The binder covers a patch of strands on a DUF5680 domain-containing protein from Ktedonobacteria, along with neighbouring loops and part of a helix. Aromatic and aliphatic side chains share this surface with exposed backbone and a few charges. The binder is a nanobody, numbered sequentially along its chain rather than by an antibody scheme. All structures and binding outcomes here are computed, and none has been measured.

Target sequence: MYKDTPKFRLQMYRQYSKDYGELSSEGDYQLNDQVRFYDGHAKGTITWKYMMRNRGLVYVLEDYSGVHFQVMAHEIVGMA

Starting nanobody: QVQLQESGGGLVMTGGSLRLSCAVSGRISGSATLAWFRQAPGKEREFVSGMLVFGGRTYSADSVKDRFTISRDKTKNTVYLQMNSLKPEDTAVYYCAADPVFTAGGSRDPDDYDYWGQGTQVTVSS

Modelled complex:
Amino acid sequence: MYKDTPKFRLQMYRQYSKDYGELSSEGDYQLNDQVRFYDGHAKGTITWKYMMRNRGLVYVLEDYSGVHFQVMAHEIVGMA
Amino acid sequence: QVQLQESGGGLVMTGGSLRLSCAVSGRISGSATLAWFRQAPGKEREFVSGMLVFGGRTYSADSVKDRFTISRDKTKNTVYLQMNSLKPEDTAVYYCAADPVFTAGGSRDPDDYDYWGQGTQVTVSS
Repeated sequence: MYKDTPKFRLQMYRQYSKDYGELSSEGDYQLNDQVRFYDGHAKGTITWKYMMRNRGLVYVLEDYSGVHFQVMAHEIVGMA
Repeated sequence: QVQLQESGGGLVMTGGSLRLSCAVSGRISGSATLAWFRQAPGKEREFVSGMLVFGGRTYSADSVKDRFTISRDKTKNTVYLQMNSLKPEDTAVYYCAADPVFTAGGSRDPDDYDYWGQGTQVTVSS
């Protein structure tokens, strides 16, 4: 995110809310945390988190190349 | 975001083989699971076989694990289901589906899959 302004952050918040749903207050990890999943073989930066109906808490991650991942909260193994 | 289109269904004799194809349009997320489900008339949609895009691990329903194999050709953006030793009880509409959310074990629950193809009919005769 090379254009980090209040307006840009609001636009991104609105886009994530539209794509995934309301930002959740649940879970042990926060936006911008770097975390590992898949037994530590993968990592990413948390860009969103939301409660998925009938599934529970999901984190949205972005890796170093900008690829987005949706990962069930219980798959996060720790901070990277 | 992702569009799925099945093909390769048809009529086949008991004991025969058939290969289903699923053309994937659009960008497949690295967190996704690609899977086959099937639905016989009057029954609920049931899981058949799945593959995690990340790492390529596959998993299958016990009833088909020795007879059906899921595979993927990244260059053609296509998922396959190879079905061997077919039985009349395998008769169903087969669906290709995608779950965009990563779980290491893969989901067998159709409600977790957001993207679905239109289905292809497989009929196994005696």

At the start, Val101 and Phe102 of the nanobody's CDR3 lie across the target's strands, while Asp99 and Asp112 form salt bridges with target Arg55. Phe54 in CDR2 rests against target Tyr38 and Ala42, and Ser29 and Ser31 in CDR1 hydrogen-bond to the target's backbone. Each step mutates the nanobody and is compared with the working design, the best one up to that point.

## Step 1: F54A/P100L

F54A/P100L leaves predicted binding essentially unchanged. Binder Ala54 loses the phenylalanine's contact with target Ala42, but still packs on Tyr38 and bonds to it through its backbone. Leu100, like the proline, only grazes target Gln70. Elsewhere, binder Thr103 gains a hydrogen bond to target Glu75, and the CDR1 serines lose theirs. A ring at 54 appears dispensable, and neither mutation is kept.

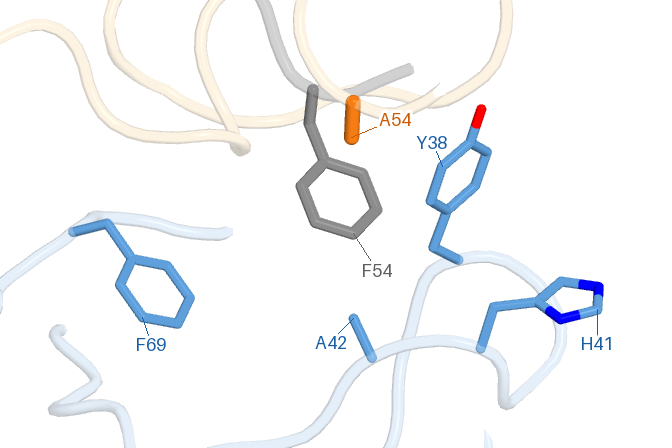
F54A near target Tyr38, His41, Ala42 and Phe69, with the old side chain in gray, the new one in orange and target residues in blue. Only one of the repeated predictions is pictured each time, with dashes for its possible hydrogen bonds; a bond that most other predictions lack is treated as absent in the text.

## Step 2: F102P

With F102P, the nanobody is predicted to bind more weakly. Binder Phe102 packs against target Phe37, Tyr38, Val71 and Glu75, and its backbone pairs with Gln70 and Met72. The variant has no reliable pose. Proline lacks an amide hydrogen and restricts the chain, so it plausibly disrupts that pairing. Phe102 stays.

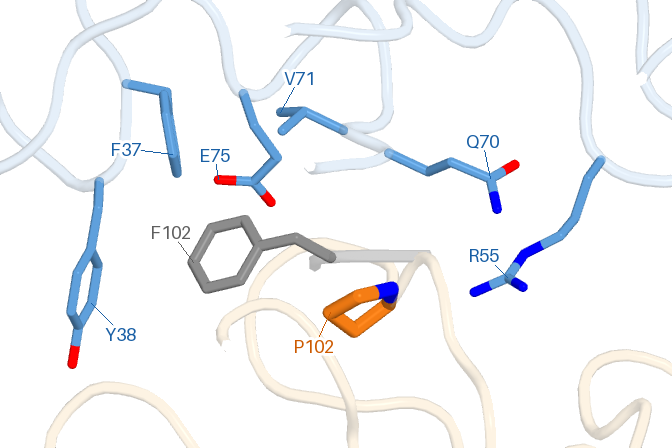
F102P laid onto the earlier design's pose, among target Phe37, Tyr38, Gln70 and Val71.

## Step 3: P100Q/F102G

P100Q/F102G scores about level with the working design. Binder Gln100 remains at the fringe of target Gln70, while Gly102 gives up the ring's packing and the backbone pairing, merely brushing Met72. Binder Val101 also loses target Val71. CDR1 may compensate, since its Arg27 and Gly30 now engage target His68 and its Ser29 bonds to the Gln70 backbone. The pair is not carried forward.

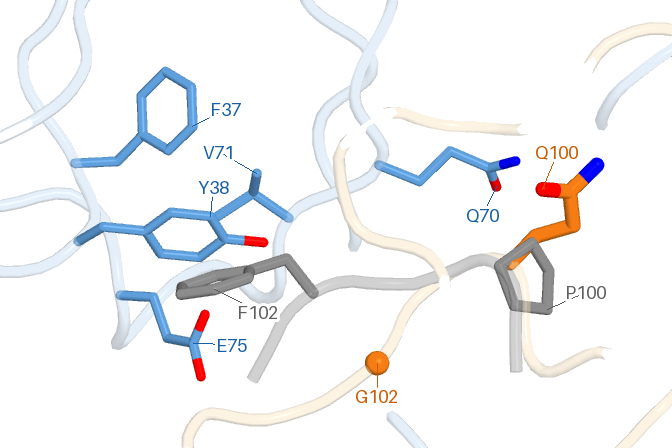
F102G and P100Q beside target Phe37, Tyr38, Gln70 and Val71.

## Step 4: G30R/D99R

Predicted binding is reduced by G30R/D99R. Binder Gly30 has only a glancing contact with target Phe69, whereas Asp99 forms a salt bridge with target Arg55. The variant cannot be placed with confidence. Putting a positive charge opposite Arg55 is a likely cause, although crowding at 30 could contribute. Both mutations are dropped.

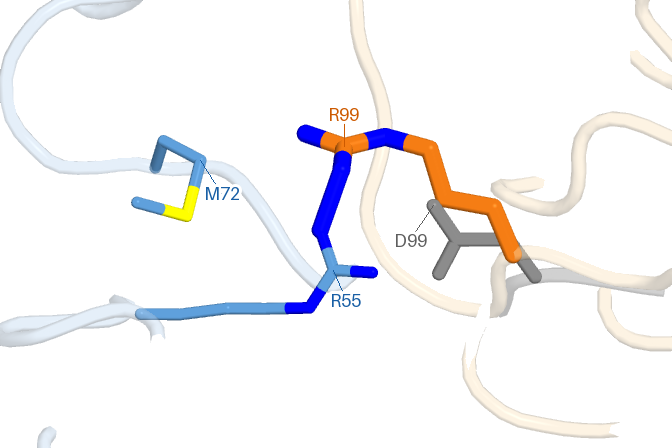
D99R next to target Arg55 and Met72.

## Step 5: G55D

G55D improves predicted binding. The CDR2 glycine makes no lasting contact, but binder Asp55 packs against target Tyr38 and hydrogen-bonds to it. A tyrosine offers both a ring and a hydroxyl, and a short carboxylate suits that polar edge. As the only change, G55D earns the credit and enters the working design.

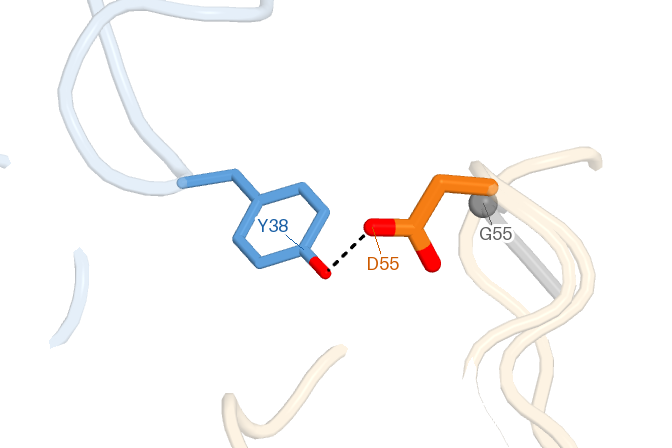
G55D beside target Tyr38.

## Step 6: D99N/F102P

The D99N/F102P variant scores far below the working design. Asparagine removes the charge that binder Asp99 presents to target Arg55, and proline again replaces the residue whose backbone pairs with the target strand. No dependable pose emerges. The drop exceeds that of F102P alone, hinting that the salt bridge matters, though the two steps start from different designs. Neither change is retained.

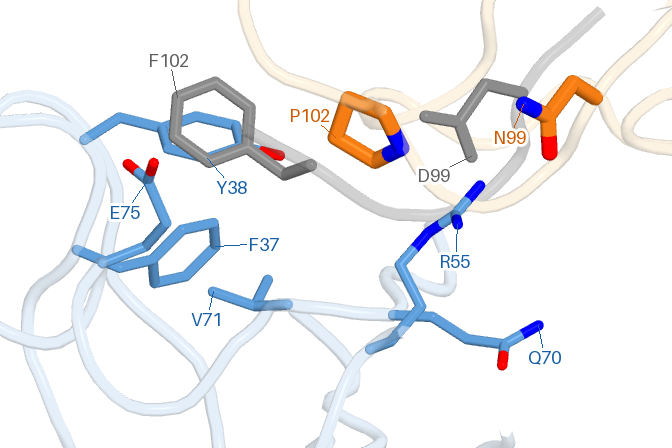
F102P and D99N with target Phe37, Tyr38, Arg55 and Gln70.

## Step 7: T103F

T103F is predicted to weaken binding. In the working design, binder Thr103 hydrogen-bonds to target Arg55, and with phenylalanine the pose becomes uncertain. The ring cannot replace the hydroxyl's bond and may be too bulky for this largely polar spot. Threonine remains.

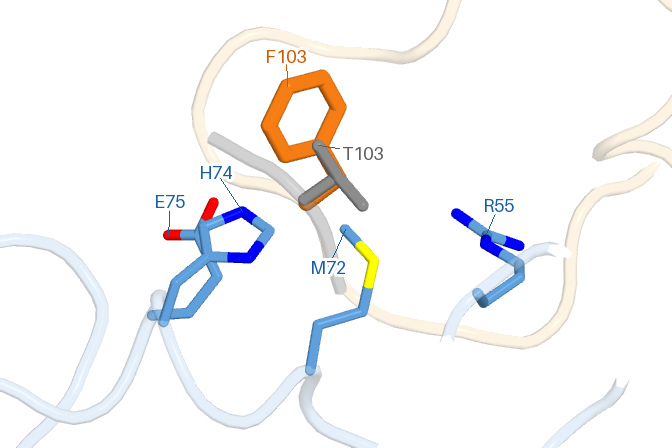
T103F near target Arg55, Met72, His74 and Glu75.

## Step 8: F54I/A104S

F54I/A104S scores above the working design. Binder Ile54 holds on to target Tyr38 and exchanges Ala42 for Phe37, placing a branched aliphatic group against aromatic rings. Ser104 keeps the alanine's backbone bond to target Glu75 and adds one from its hydroxyl. Either change could account for the gain, and both are carried forward.

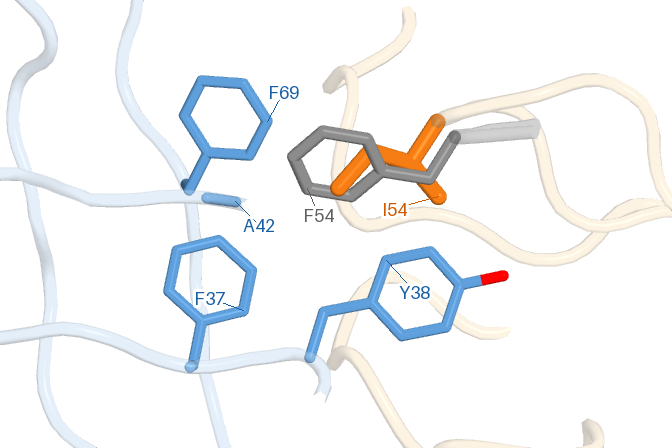
F54I among target Phe37, Tyr38, Ala42 and Phe69.

## Step 9: V53I/T103S

After V53I/T103S, predicted binding is reduced. Binder position 53 has no persistent target contact with either side chain. Ser103 loses the threonine's hydrogen bond to target Arg55 and only skims Arg55, Met72 and Glu75. Threonine's methyl group may help orient the hydroxyl, but an indirect effect of Ile53 on CDR2 is also possible. The pair is set aside.

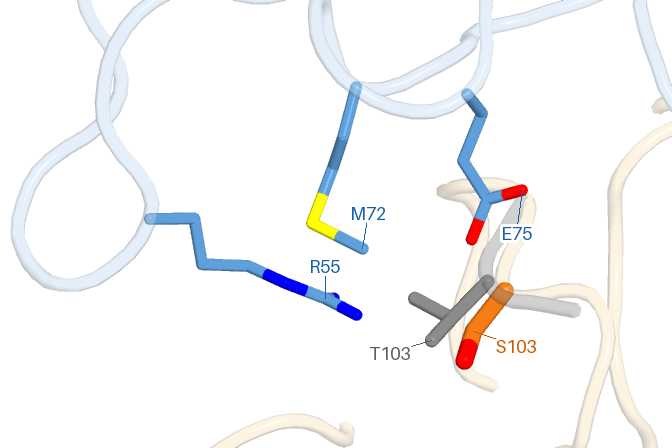
T103S near target Arg55, Met72 and Glu75.

## Step 10: G30I/S31K/V101L

The G30I/S31K/V101L variant is predicted to bind much more weakly. Binder Ile30 gains packing on target Phe69, and Leu101 keeps the valine's contacts while adding Arg55. Lys31, however, loses the serine's packing on target Phe69 and Gln70 and its bond to the Gln70 backbone. Binder Ser29 and Thr103 also lose hydrogen bonds, while Ser104 reaches target Tyr38. The larger side chains may shift the loops out of register, and all are discarded.

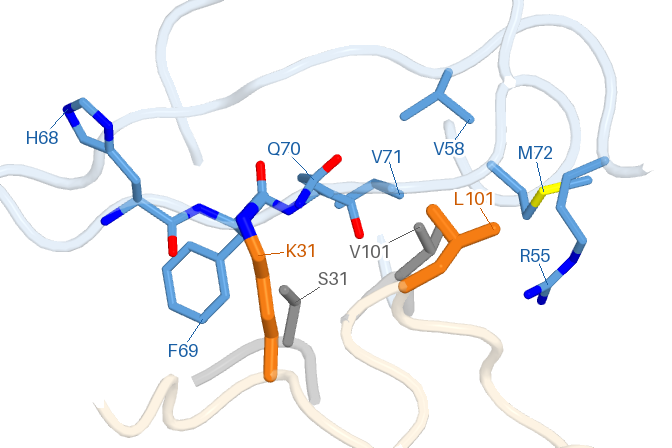
V101L and S31K with target Arg55, Phe69, Gln70, Val71 and Met72.

## Step 11: G30L/S104E

G30L/S104E makes no appreciable difference to predicted binding. Binder Leu30 packs on target Phe69. Glu104 packs on target Tyr38 and retains the backbone bond to Glu75, but replaces the serine's hydroxyl bond with a like charge close by. Binder Thr103 switches its bond from target Arg55 to Glu75, and Ser29 releases His68. Gains and losses seem to cancel, so the working design stands.

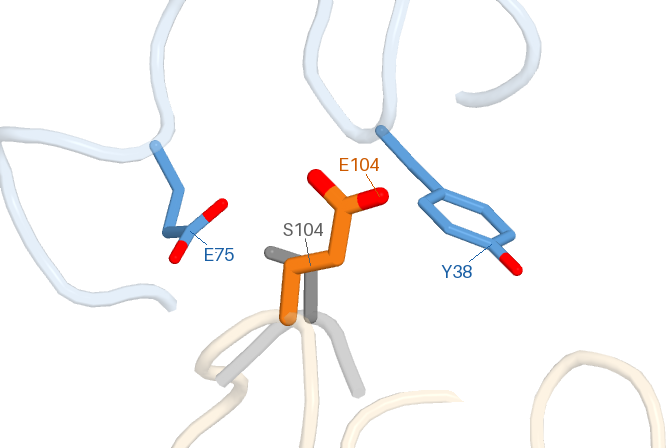
S104E with target Tyr38 and Glu75.

## Step 12: S29A/F102L/S104R

With S29A/F102L/S104R, the nanobody is predicted to bind more tightly. Binder Ala29 gives up the bond to target His68. Leu102 loses Glu75 but preserves the packing on target Phe37, Tyr38 and Val71 and the backbone pairing with Gln70. Arg104 leaves Glu75 for a salt bridge with target Asp39.

Elsewhere, binder Leu52 meets target Tyr38, while Ser31 loses its bond to Gln70, Ile54 loses Phe37 and Val101 loses Val58. The new salt bridge may outweigh these losses, though no mutation is isolated. All three join the working design.

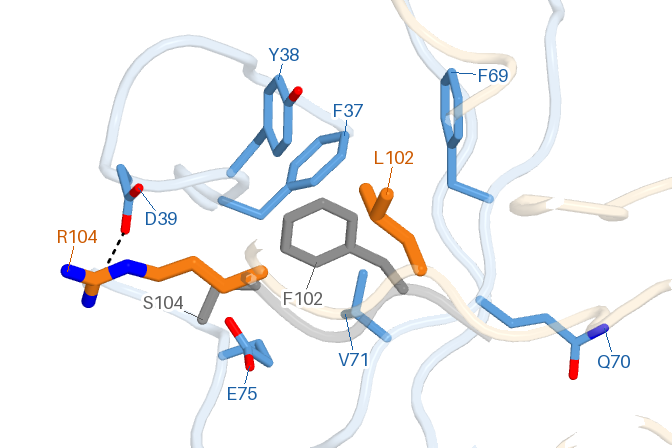
F102L and S104R among target Phe37, Tyr38, Asp39, Val71 and Glu75.

## Step 13: D99W/V101N/T103N

Predicted binding falls sharply with D99W/V101N/T103N. The mutations remove binder Asp99's salt bridge to target Arg55, put a polar amide where Val101 packs on Met52, Arg55, Gln70 and Val71, and alter the now lightly engaged Thr103. The resulting pose is unreliable. Losing charge pairing and nonpolar packing together could explain this, and none of the changes is kept.

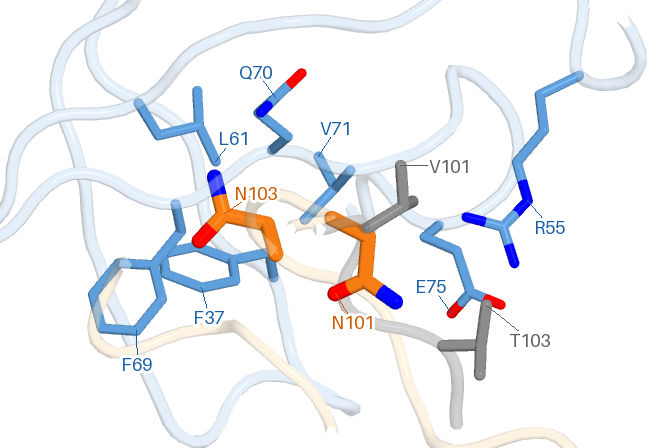
V101N and T103N laid onto the earlier design's pose, near target Arg55, Gln70, Val71 and Glu75.

## Step 14: R104S/D112Y

R104S/D112Y improves predicted binding. Binder Ser104 trades the salt bridge to target Asp39 for a hydrogen bond and restores the backbone bond to Glu75. Tyr112 gives up the aspartate's salt bridge to target Arg55, but packs against that residue and bonds to it through its backbone. Aromatic rings often lie favorably against arginine, and binder Asp99 still supplies a countercharge. Both mutations are adopted, with their separate shares unknown.

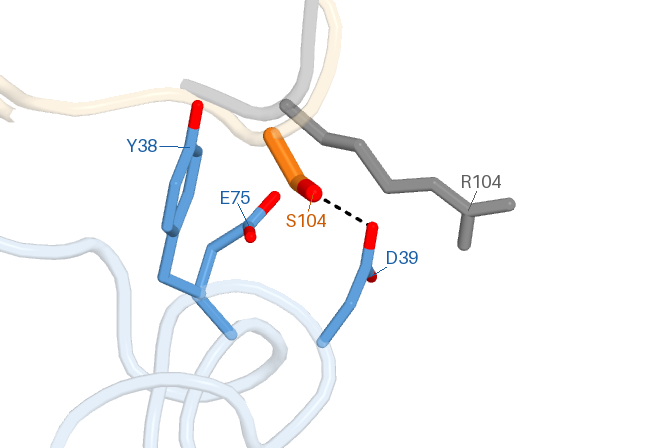
R104S beside target Tyr38, Asp39 and Glu75.

## Step 15: D55F

D55F scores far below the working design. Binder Phe55 spreads over target Tyr38, Ala42 and Phe69, but lacks the aspartate's hydrogen bond to Tyr38. Binder Ile54 and Leu102 both lose their packing on that tyrosine, although Ser104 picks it up. The ring seems to displace useful neighbours as well as removing a polar contact. Asp55 stays.

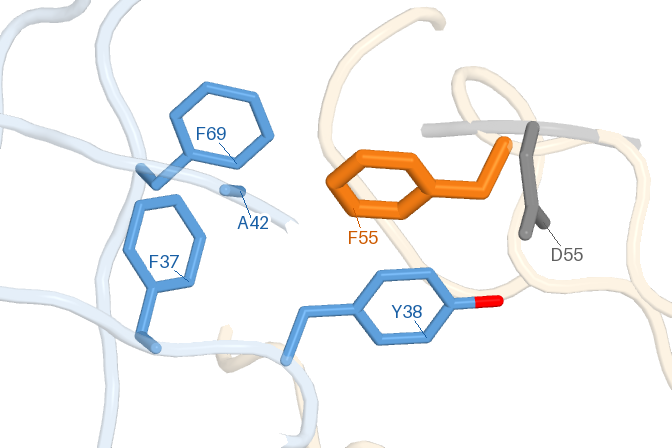
D55F among target Phe37, Tyr38, Ala42 and Phe69.

## Step 16: S104N/Y112V

The S104N/Y112V variant is predicted to bind more weakly. Binder Asn104 rests on target Tyr38 without the serine's bonds to Asp39 and Glu75. Val112 hardly reaches target Arg55, losing the tyrosine's packing and backbone bond. Either loss could be responsible, and the pair is dropped.

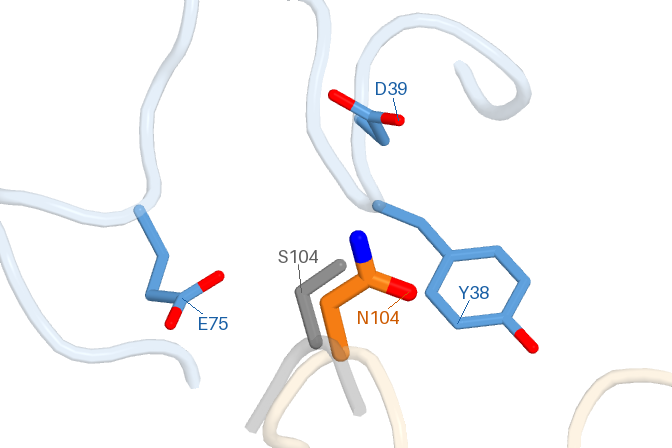
S104N near target Tyr38, Asp39 and Glu75.

## Step 17: V101P/L102V

V101P/L102V greatly reduces predicted binding. Binder Val101 and Leu102 supply the central packing around target Val71, and Leu102 pairs with the Gln70 backbone. The variant finds no well-defined pose. Proline may distort this stretch, and the shorter valine may not reach target Phe37 and Tyr38. The working design is unaltered.

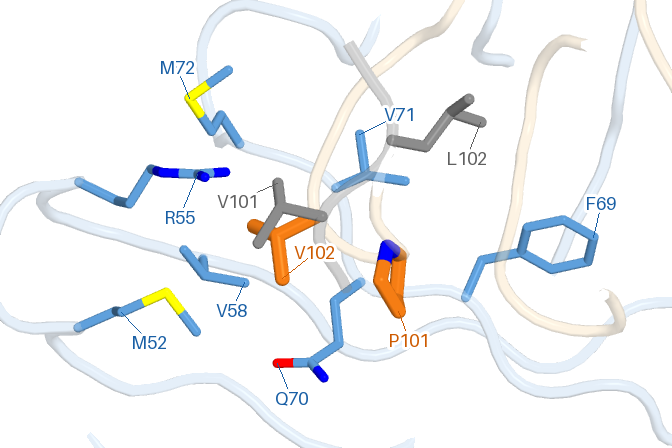
L102V and V101P with target Met52, Arg55, Gln70 and Val71.

## Step 18: L102N/Y112A

With L102N/Y112A, the design scores far below the working design. A polar amide replaces binder Leu102 against target Phe37, Tyr38 and Val71, while alanine removes the ring that lies on target Arg55. No trustworthy pose is predicted, plausibly because both packing sites weaken at once. Neither mutation is carried forward.

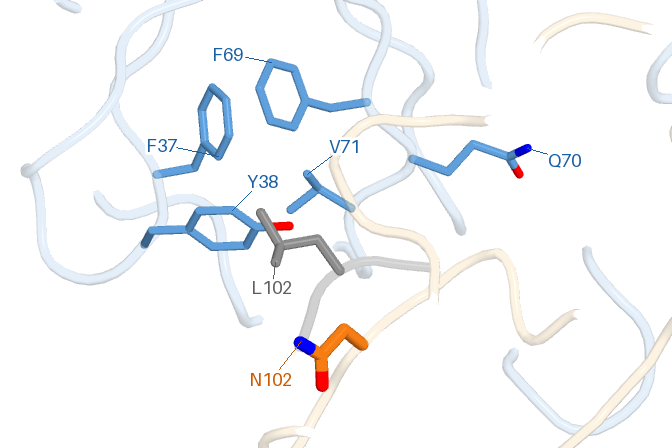
L102N among target Phe37, Tyr38, Phe69, Gln70 and Val71.

## Step 19: L102G/S104P

L102G/S104P is predicted to bind much more weakly. Glycine removes binder Leu102's packing, and proline lacks both the hydroxyl and the amide hydrogen available to Ser104 for bonding with target Asp39 and Glu75. The pose is again uncertain. Gly102 is tolerated in step 3, so Pro104 or the changed CDR1 contacts may make the difference here. Both mutations are discarded.

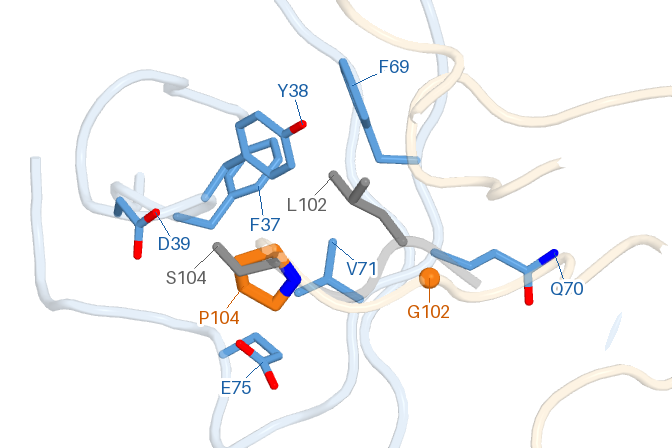
L102G and S104P near target Phe37, Tyr38, Asp39, Val71 and Glu75.

## The resulting design

The best design overall comes from step 14 and carries S29A/F54I/G55D/F102L/A104S/D112Y. It scores far above the starting nanobody, with a confidently predicted interface made by CDR2 and CDR3.

Final nanobody: QVQLQESGGGLVMTGGSLRLSCAVSGRIAGSATLAWFRQAPGKEREFVSGMLVIDGRTYSADSVKDRFTISRDKTKNTVYLQMNSLKPEDTAVYYCAADPVLTSGGSRDPDYYDYWGQGTQVTVSS

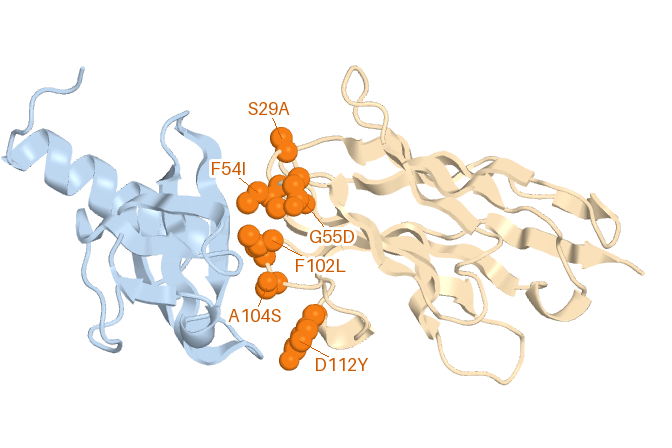
The whole final complex, with the target in pale blue, the binder in pale orange and side chains that differ from the start as orange spheres.

## What this target wants

At the centre, the predictions favor nonpolar side chains on a backbone that can pair with target Gln70. Binder Val101 covers target Met52, Arg55, Gln70 and Val71, while leucine or phenylalanine at 102 meets Phe37, Tyr38 and Val71. Every variant with proline or asparagine at 101 or 102 scores lower, though only F102P is tested alone.

Around target Tyr38, they favor aliphatic packing from binder Leu52 and Ile54 and a hydrogen bond from Asp55. That aspartate is the one gain traced to a single mutation, and phenylalanine in its place is strongly disfavored.

At target Arg55, the preferred arrangement is a negative charge from binder Asp99 and a ring from Tyr112. Variants that replace Asp99 or put valine or alanine at 112 all score lower, always with other mutations present. At binder 104, serine can bond to both target Asp39 and Glu75, and arginine or glutamate can be accommodated, whereas asparagine and proline appear only in lower-scoring variants. Position 103 is best left as threonine, with a bulky ring there disfavored.

Binder position 100 seems permissive, and the CDR1 hydrogen bonds can be traded away. Above all, the predictions argue against adding bulk that costs existing hydrogen bonds or pushes neighbours off target Tyr38.